Client: How does an antibody grip a site that mixes aromatic rings with positively charged side chains? The target is an Ig-like C2-type domain of human Fc receptor-like B.

Target: DWLILQVPYAPVFEGEPLVLRCRGWYDKVVYKLHYYHDGQAVRYFHSSANYTVLQARASDSGRYQCSGTMRIPVESAPMFSAKVAVT

Starting antibody Fv: VH: QVQLQQSGPRLVRPSQTLSLTCAISGDSISRGSLVWSWIRQSPSRGLEWLGRTFYVSRWINEYAVSVKSRITVNPDTSRNQFTLQLNSVTPEDTALYYCARIDDLESGDGFDYWGQGTLVTVSS VL: QSALTQPASVSGSPGQSITISCTGTSSDVIYSNFYTWYQQHPDKAPKVLLYYANIRLSGVSSRFSGSKSGNTASLTISGLQAEDQADYHCSSLDSNDQTVFGGGTKLTVL

In silico complex, binder last:
């Protein structure tokens, strides 16, 4: 995959931070970054940034995905990560 | 402590190029979470976003479709400023022009600092 | 015209609550969460009140609150004061991630 959404290895409990990181293939630079939760865009960043919820709630469970544009010689279209469940 | 200071002429003749400068103090134009935009305001069109520049390994420019063929936004890191050039102006380009910034990490997509505004009149 | 529709004017008396709507009516405004609200007094630049529909910028009074439902965002001002008399603008992102503004709403405090 050109984009990988990294999620916490272990389940996240209520009140604990939830941090997601969208990364490009071989750490290539990604910009115009969106994070999606259950199909809805919830964050937009012009440059790379993590999605952070400082105190997670049960409503933060669900399927997450990211999209962004990678800086590679011939690629200018947005790329999408696989959807990843977060519990 | 962050300030955006605008400068440039207030009267431009039709078909000429409108040029404005926005000088930044209290922050670096190249800081990674920042996005620098030009916005104009008129009674007939309200607030209208024109374009932006931001740094991700290189400077990236994006422009509104309505002005895309005529606009250039240029960063100048050595002077900590950015400029607007709008070519081939007509009286419909008469407006109050603002520079403004977004900090992706602190204000979402909101413009948290604005220049003082420059009223530009396009008239013969 | 504008991809975001706001009422041209609203009014209220001191102490009342008022609500200003902002409706995305075009396919170009596809994000339901990215509404921003601004207050603009005469001869001054706009000032951010809320972003991401309902998050107040630091230093903004809790009398300002936001909500959204479907394609409509709402700004509510409770405990209306004379100083709240201003123009209010909403903005969002279009399908190209570019900012679009509503037409603005003039609030008159009676």
């Amino acid at each position: 995959d050109w984009l990988i959404l990294q999620v916490p290895y272990a389940p996240v409990f209520e009140g604990e931070p939830l941090v997601l990181r969208c990364r490009g293939w071989y750490d290539k630079v990604v910009y115009k970054l969106h994070y999606y939760h259950d199909g809805q865009a919830v964050r937009y960043f012009h440059s790379s940034a993590n999605y952070t919820v400082l105190q997670a709630r049960a409503s933060d469970s669900g399927r997450y995905q990211c999209s962004g544009t990678m800086r590679i010689p011939v690629e200018s279209a947005p790329m999408f990560s696989a959807k990843v469940a977060v519990t | 402590q962050v300030q955006l200071q605008q400068s440039g002429p207030r009267l431009v003749r039709p078909s000429q190029t409108l040029s404005l400068t926005c000088a930044i103090s209290g922050d670096s134009i190249s800081r990674g979470s920042l996005v620098w935009s030009w916005i104009r305001q008129s009674p007939s069109r309200g607030l209208e976003w024109l374009g932006r520049t931001f740094y991700v390994s290189r400077w990236i420019n994006e422009y509104a479709v309505s002005v895309k063929s005529r606009i250039t936004v240029n960063p100048d890191t050595s002077r900590n400023q950015f400029t607007l050039q709008l070519n081939s102006v007509t009286p419909e380009d008469t407006a109050l022009y603002y520079c403004a910034r977004i900090d992706d990490l602190e204000s979402g997509d909101g413009f948290d600092y604005w220049g003082q505004g420059t009223l530009v009149t396009v008239s013969s | 015209q504008s991809a975001l529709t706001q009422p041209a004017s609203v009014s209220g008396s001191p102490g009342q609550s008022i609500t200003i709507s902002c409706t995305g009516t075009s396919s170009d405004v596809i994000y339901s969460n990215f509404y921003t609200w601004y207050q603009q007094h005469p001869d001054k630049a706009p000032k951010v009140l809320l972003y991401y529909a309902n998050i107040r910028l630091s230093g903004v009074s809790s009398r300002f609150s936001g909500s959204k439902s479907g394609n409509t965002a709402s700004l509510t001002i409770s405990g209306l004061q004379a100083e709240d008399q201003a123009d209010y603008h909403c903005s969002s992102l279009d399908s190209n991630d570019q900012t679009v503004f509503g037409g603005g709403t003039k609030l008159t405090v009676l």

Consultant: It has to cover the rings while accommodating the charges. All structures and binding effects here are computed, not measured. Binder residues carry HC or LC, for heavy or light chain; unlabelled residues are the target's. Numbering runs sequentially along each chain.

Client: The first trial pairs HC Val35Leu with HC Arg58Leu. The valine rests against His46, the arginine against Arg71. Is predicted binding better or worse?

Consultant: Far worse, with no reliable pose. Leucine may crowd His46, but either mutation could be responsible.

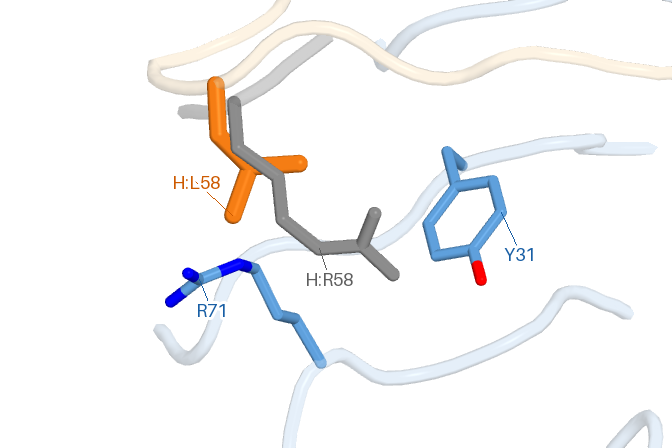
HC Arg58Leu near Tyr31 and Arg71, overlaid on the earlier pose, with the old side chain gray, the new orange and target residues blue. Here and below, any dashes link polar atoms that lie close in one sampled model; the text counts only contacts that most of the models share.

Client: If I introduce HC Val35His and LC Tyr52Gln, replacing residues touching His46 and Arg43 respectively, does modelled binding go down?

Consultant: Yes, it drops sharply, again without a trustworthy pose. Both trials enlarge HC Val35, suggesting limited room there, though neither isolates it.

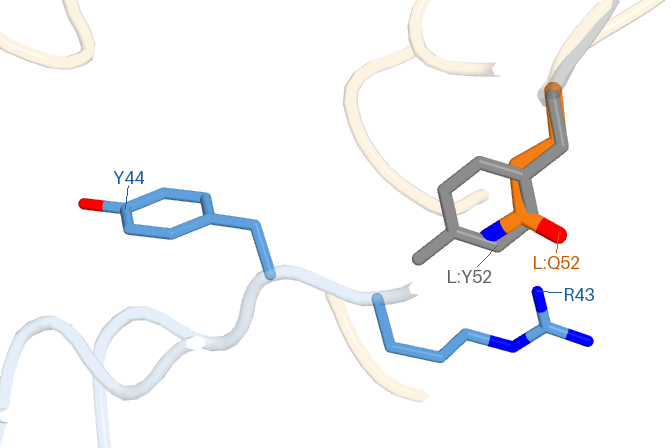
LC Tyr52Gln near Arg43 and Tyr44, overlaid on the earlier pose.

Client: HC Ser57 grazes Val29 and Arg71, and HC Leu105 lies against Phe45. Can HC Ser57Val with HC Leu105Ile be regarded as beneficial?

Consultant: No, it is predicted to be detrimental. Valine meets Val29 and isoleucine keeps Phe45, but HC Phe54 loses target Tyr31. Branching near the backbone may disturb the loops.

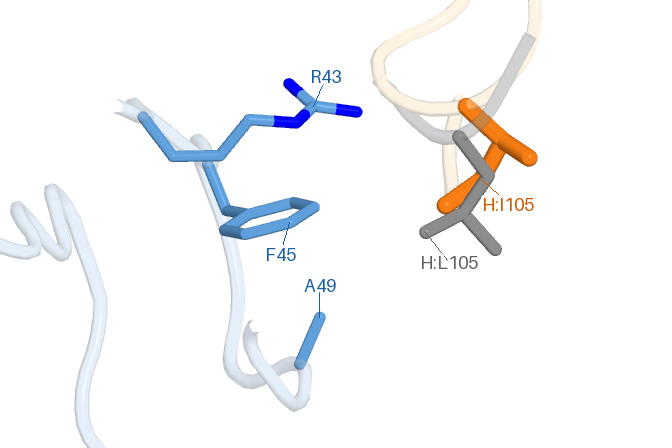
HC Leu105Ile with Arg43, Phe45 and Ala49.

Client: Does HC Ser57Asp with LC Thr99Pro outperform the start? That threonine has no lasting target contact.

Consultant: Yes, it outperforms in the predictions and becomes the best design so far. The aspartate and HC Val56 both settle against Val29. The proline stays off the target but might stiffen its loop, so either mutation could matter.

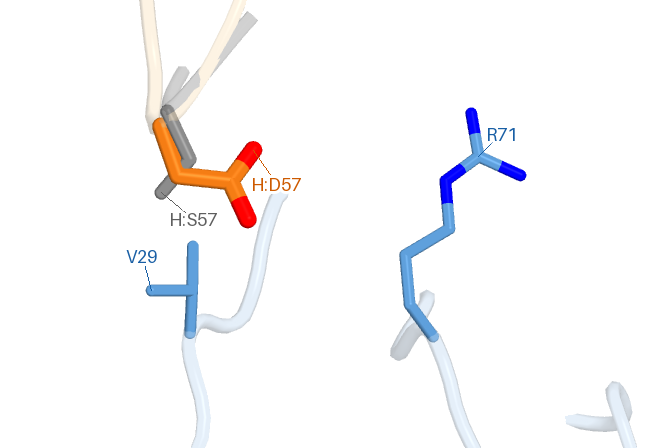
HC Ser57Asp with Val29 and Arg71.

Client: I'm considering ordering HC Asp57Met with LC Asn96Gln. The aspartate touches Val29, and the asparagine brushes Lys32. Better or worse?

Consultant: Worse; predicted binding drops. Both replacements keep those contacts, but HC Val56 loses Val29. A short, acidic side chain may suit this loop better.

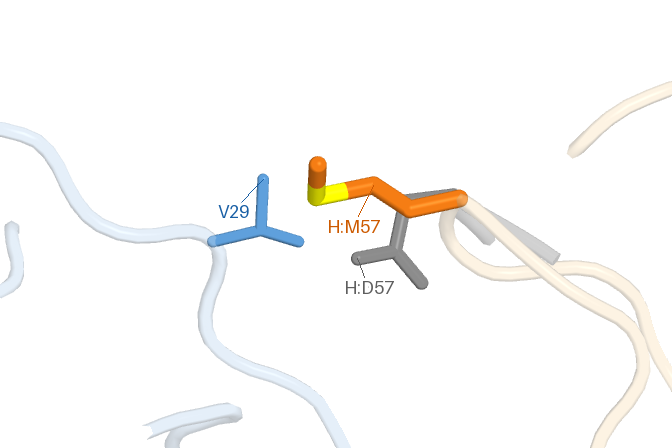
HC Asp57Met beside Val29.

Client: HC Arg58 sits near Arg71, while LC Tyr31 hydrogen-bonds to His34 and touches Ala41. With HC Arg58Phe and LC Tyr31His, does binding go down?

Consultant: No, it is expected to hold steady, and neither is kept. Phenylalanine lies against target Tyr31 and Arg71, while histidine makes no stable contact. A gain may cancel a loss.

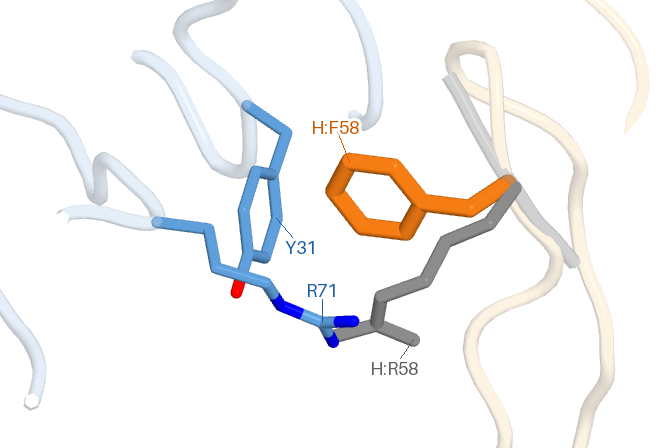
HC Arg58Phe with target Tyr31 and Arg71.

Client: Is HC Asp104Glu with LC Gln98Arg beneficial? The aspartate touches Phe45 and hydrogen-bonds to His46's ring and backbone; the glutamine has no regular partner.

Consultant: No, it is computed to be detrimental. Glutamate keeps those bonds and arginine finds no partner, but packing is lost between HC Leu105 and Phe45, and between HC Glu62 and Lys32. The longer acid may displace its neighbours.

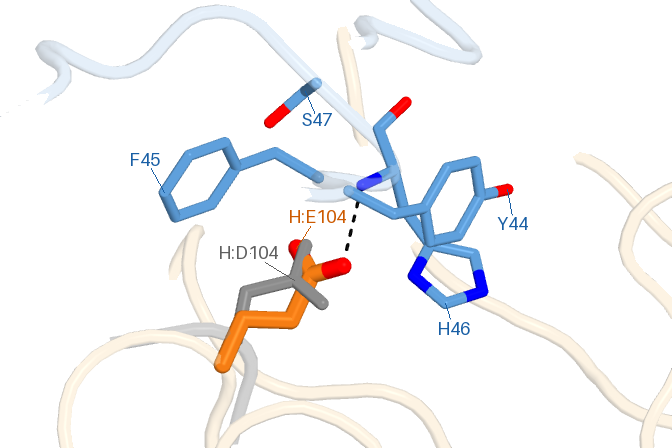
HC Asp104Glu with Tyr44, Phe45, His46 and Ser47.

Client: LC Phe34 spans Ala41 through Tyr44. LC Asp97 touches Lys32 and Tyr44 and hydrogen-bonds to His34. Does LC Phe34Asn with LC Asp97Gly outperform the best design so far?

Consultant: No, it underperforms badly in the predictions, with no dependable pose. Removing both side chains probably strips away too much of the light chain's grip.

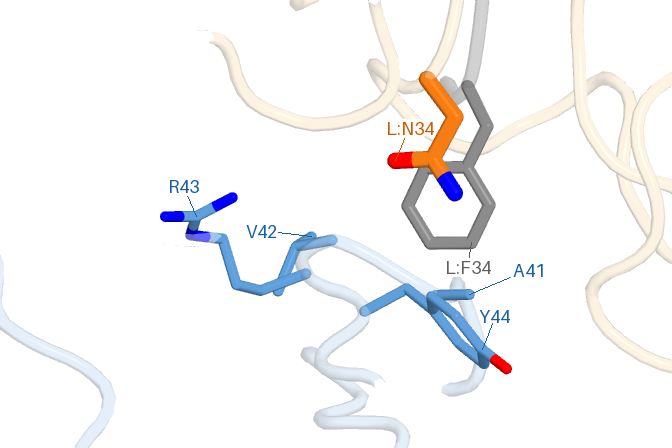
LC Phe34Asn with Ala41, Val42, Arg43 and Tyr44.

Client: HC Phe54 touches target Tyr31 and His46, while LC Tyr52 meets Arg43 and hydrogen-bonds to Tyr44's backbone. Is HC Phe54Tyr with LC Tyr52Val better or worse?

Consultant: Neither; predicted binding is about the same, so the pair is left out. The new tyrosine keeps only His46, and valine just grazes Val42. A new backbone hydrogen bond from HC Asp104 to Arg43 may compensate.

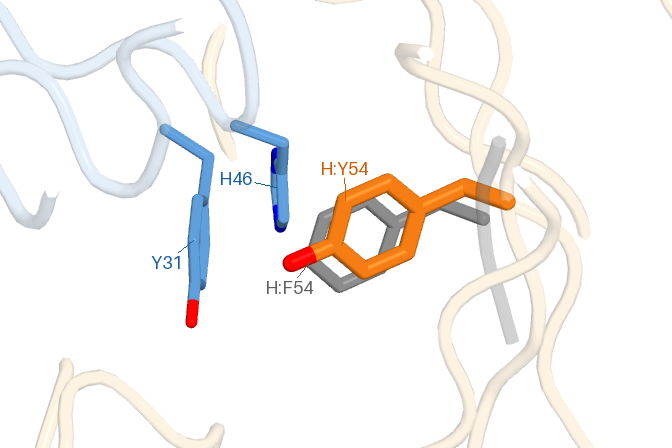
HC Phe54Tyr with target Tyr31 and His46.

Client: LC Asn33 hydrogen-bonds to Ala41's backbone, and LC Leu93 leans on Tyr44. If I introduce LC Asn33His and LC Leu93Tyr, does binding fall?

Consultant: Yes, modelled binding drops steeply, and the antibody sits differently, with histidine brushing Ser76 and tyrosine against Arg71. The larger rings probably fit the original arrangement poorly.

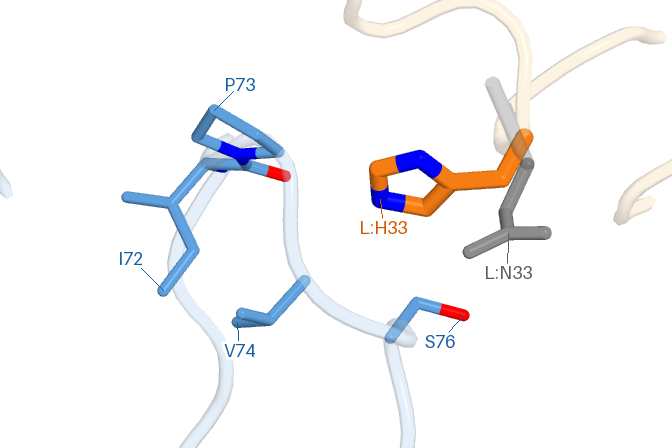
LC Asn33His near Ile72, Pro73, Val74 and Ser76, with the old binder overlaid on the new pose.

Client: Can HC Ile60Arg with LC Phe34Asn be considered beneficial? The isoleucine touches target Tyr31, and the phenylalanine covers Ala41 through Tyr44.

Consultant: No, it is predicted to be detrimental. Arginine keeps that contact and adds a hydrogen bond, but asparagine lets go of the strand. The pose shifts, and HC Gly32 loses its bond to Ser47. Missing hydrophobic cover is a plausible cause.

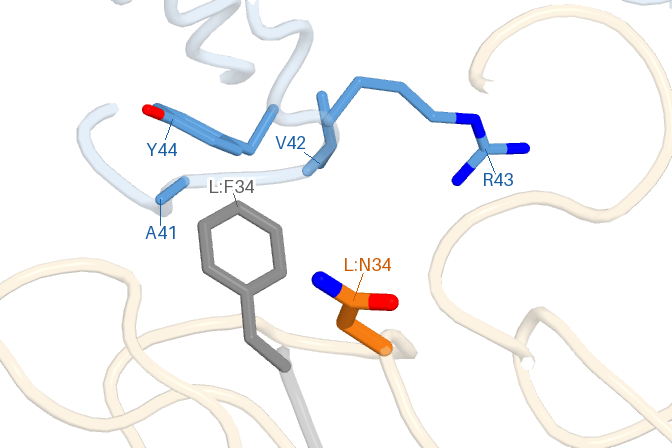
LC Phe34Asn beside the strand from Ala41 to Tyr44.

Client: Does HC Arg58Phe with LC Ala53Val outperform the best design so far? The arginine is close to Arg71; the alanine has no consistent contact.

Consultant: Yes, it outperforms in the modelling, and both are carried forward. Phenylalanine meets target Tyr31 and Arg71, probably replacing charge repulsion with useful packing. Valine gains no contact, though it could contribute indirectly.

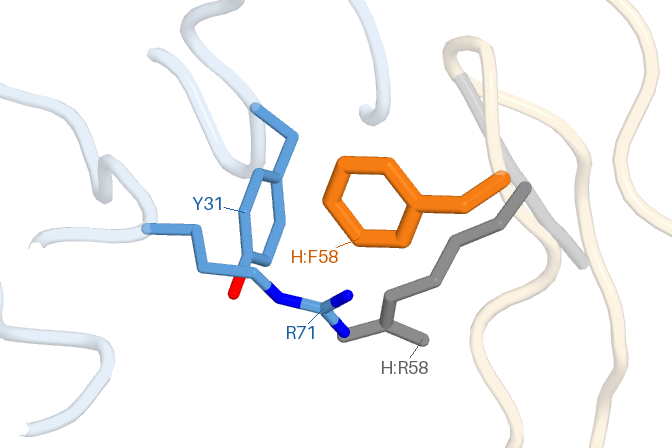
HC Arg58Phe beside target Tyr31 and Arg71.

Client: What about ordering LC Phe34Leu with LC Tyr52Leu, replacing two rings along the Ala41 to Tyr44 strand? Better or worse?

Consultant: Neither; expected binding is about the same, and the design stays unchanged. Both leucines touch only Arg43. New backbone hydrogen bonds, HC Asp104 to Arg43 and LC Ile30 to Gln40, may offset the lost contacts.

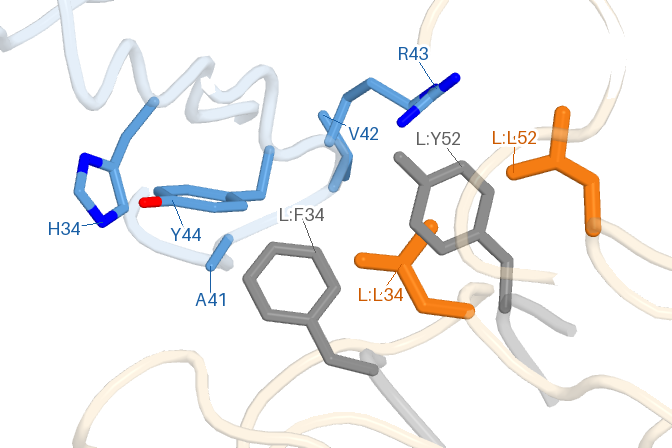
LC Phe34Leu and LC Tyr52Leu with His34 and Ala41 through Tyr44.

Client: HC Arg52 hydrogen-bonds to His46, as LC Tyr31 does to His34. With HC Arg52Leu and LC Tyr31Lys, does binding go down?

Consultant: No, predicted binding holds steady; neither is adopted. Lysine preserves the His34 bond, while leucine hardly reaches His46. The contacts don't explain why that loss costs so little.

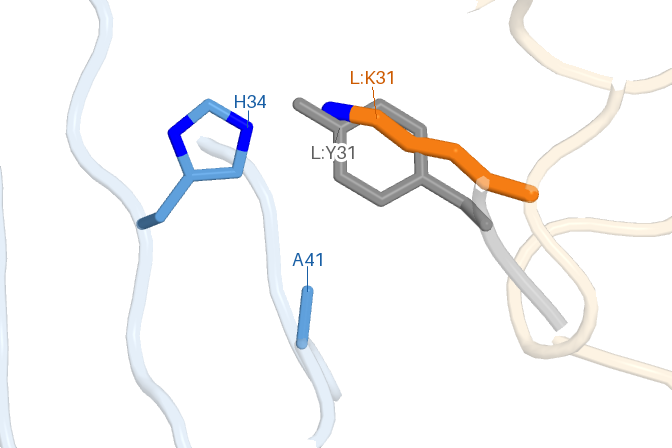
LC Tyr31Lys with His34 and Ala41.

Client: HC Glu106 has no persistent contact, and HC Asp109 skims Tyr44. Is HC Glu106Leu with HC Asp109Val beneficial?

Consultant: Yes, it is predicted to be beneficial, giving a new best design so far. Valine presses against Tyr44 and HC Ile102 gains His46, while leucine stays off the target. A nonpolar neighbour probably suits Tyr44's ring better than an acid, though either mutation may contribute.

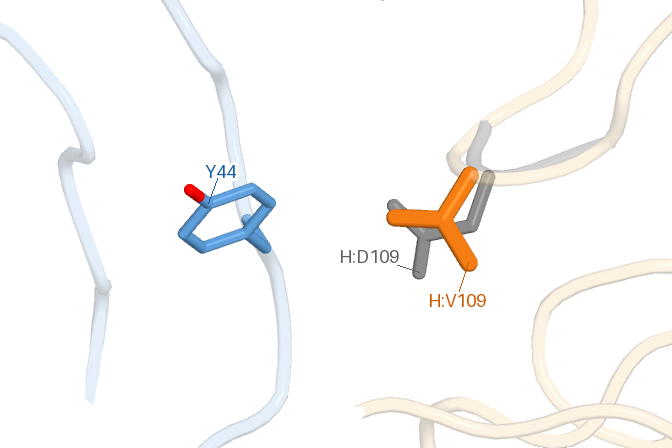
HC Asp109Val beside Tyr44.

Client: Does HC Val109Pro with HC Gly110Ala outperform that design? The valine touches Tyr44; the glycine has no regular partner.

Consultant: No, they perform alike in the predictions, so valine and glycine stay. Neither replacement holds a contact, which suggests the previous gain owes more to removing acids than to touching Tyr44.

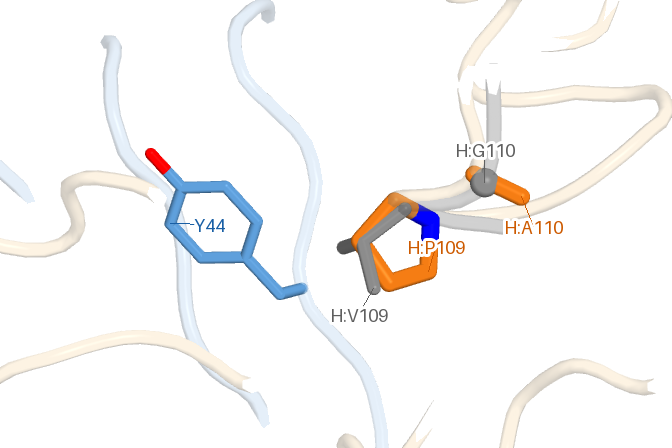
HC Val109Pro and HC Gly110Ala near Tyr44.

Client: HC Phe58 touches target Tyr31 and Arg71, while LC Pro99 has no lasting contact. Is HC Phe58Tyr with LC Pro99Thr better or worse?

Consultant: Worse; computed binding drops. The new tyrosine keeps only Arg71, LC Tyr31 loses its bond to His34, and LC Ser32 its bond to Gln40. The added hydroxyl may fit poorly, or proline may have been organising the light-chain loops.

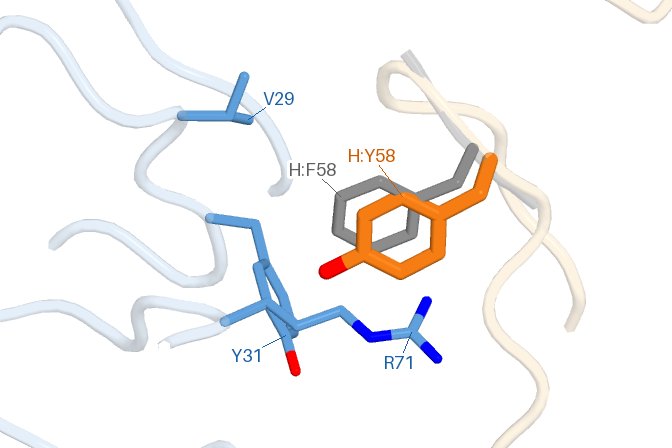
HC Phe58Tyr with target Val29, Tyr31 and Arg71.

Client: Which design is best overall?

Consultant: The one carrying HC Ser57Asp, HC Arg58Phe, HC Glu106Leu, HC Asp109Val, LC Ala53Val and LC Thr99Pro. It is predicted to bind far better than the start.

Final design: VH: QVQLQQSGPRLVRPSQTLSLTCAISGDSISRGSLVWSWIRQSPSRGLEWLGRTFYVDFWINEYAVSVKSRITVNPDTSRNQFTLQLNSVTPEDTALYYCARIDDLLSGVGFDYWGQGTLVTVSS VL: QSALTQPASVSGSPGQSITISCTGTSSDVIYSNFYTWYQQHPDKAPKVLLYYVNIRLSGVSSRFSGSKSGNTASLTISGLQAEDQADYHCSSLDSNDQPVFGGGTKLTVL

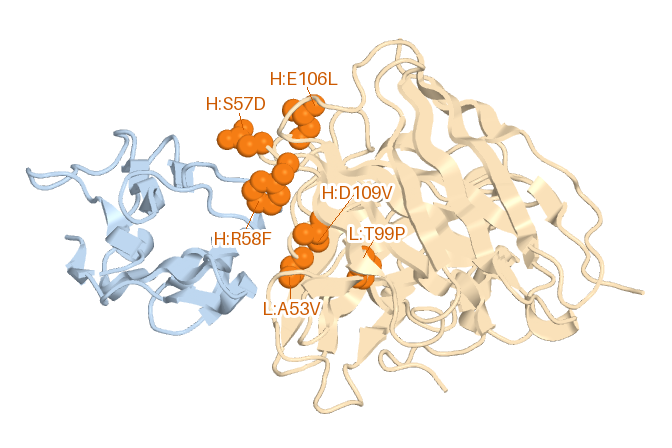
The final complex, target pale blue and binder pale orange, with mutated side chains as orange spheres.

Client: So what does this target want from a binder?

Consultant: The predictions favor close coverage of Ala41 through Ser47. That means compact HC Val35 and short, acidic HC Asp104 at His46, LC Asn33 bonding to Ala41, LC Leu93 and LC Asp97 at Tyr44, and a hydrophobic residue at LC position 34. Around target Val29, Tyr31 and Arg71, they favor HC Asp57 and HC Phe58. They also favor nonpolar residues over acids at HC positions 106 and 109, and possibly proline at LC position 99.

They argue against extra bulk at HC position 35 or LC positions 33 and 93, asparagine at LC position 34, and positive charge facing Arg71. Every trial changes two residues, so each single-position preference remains an inference.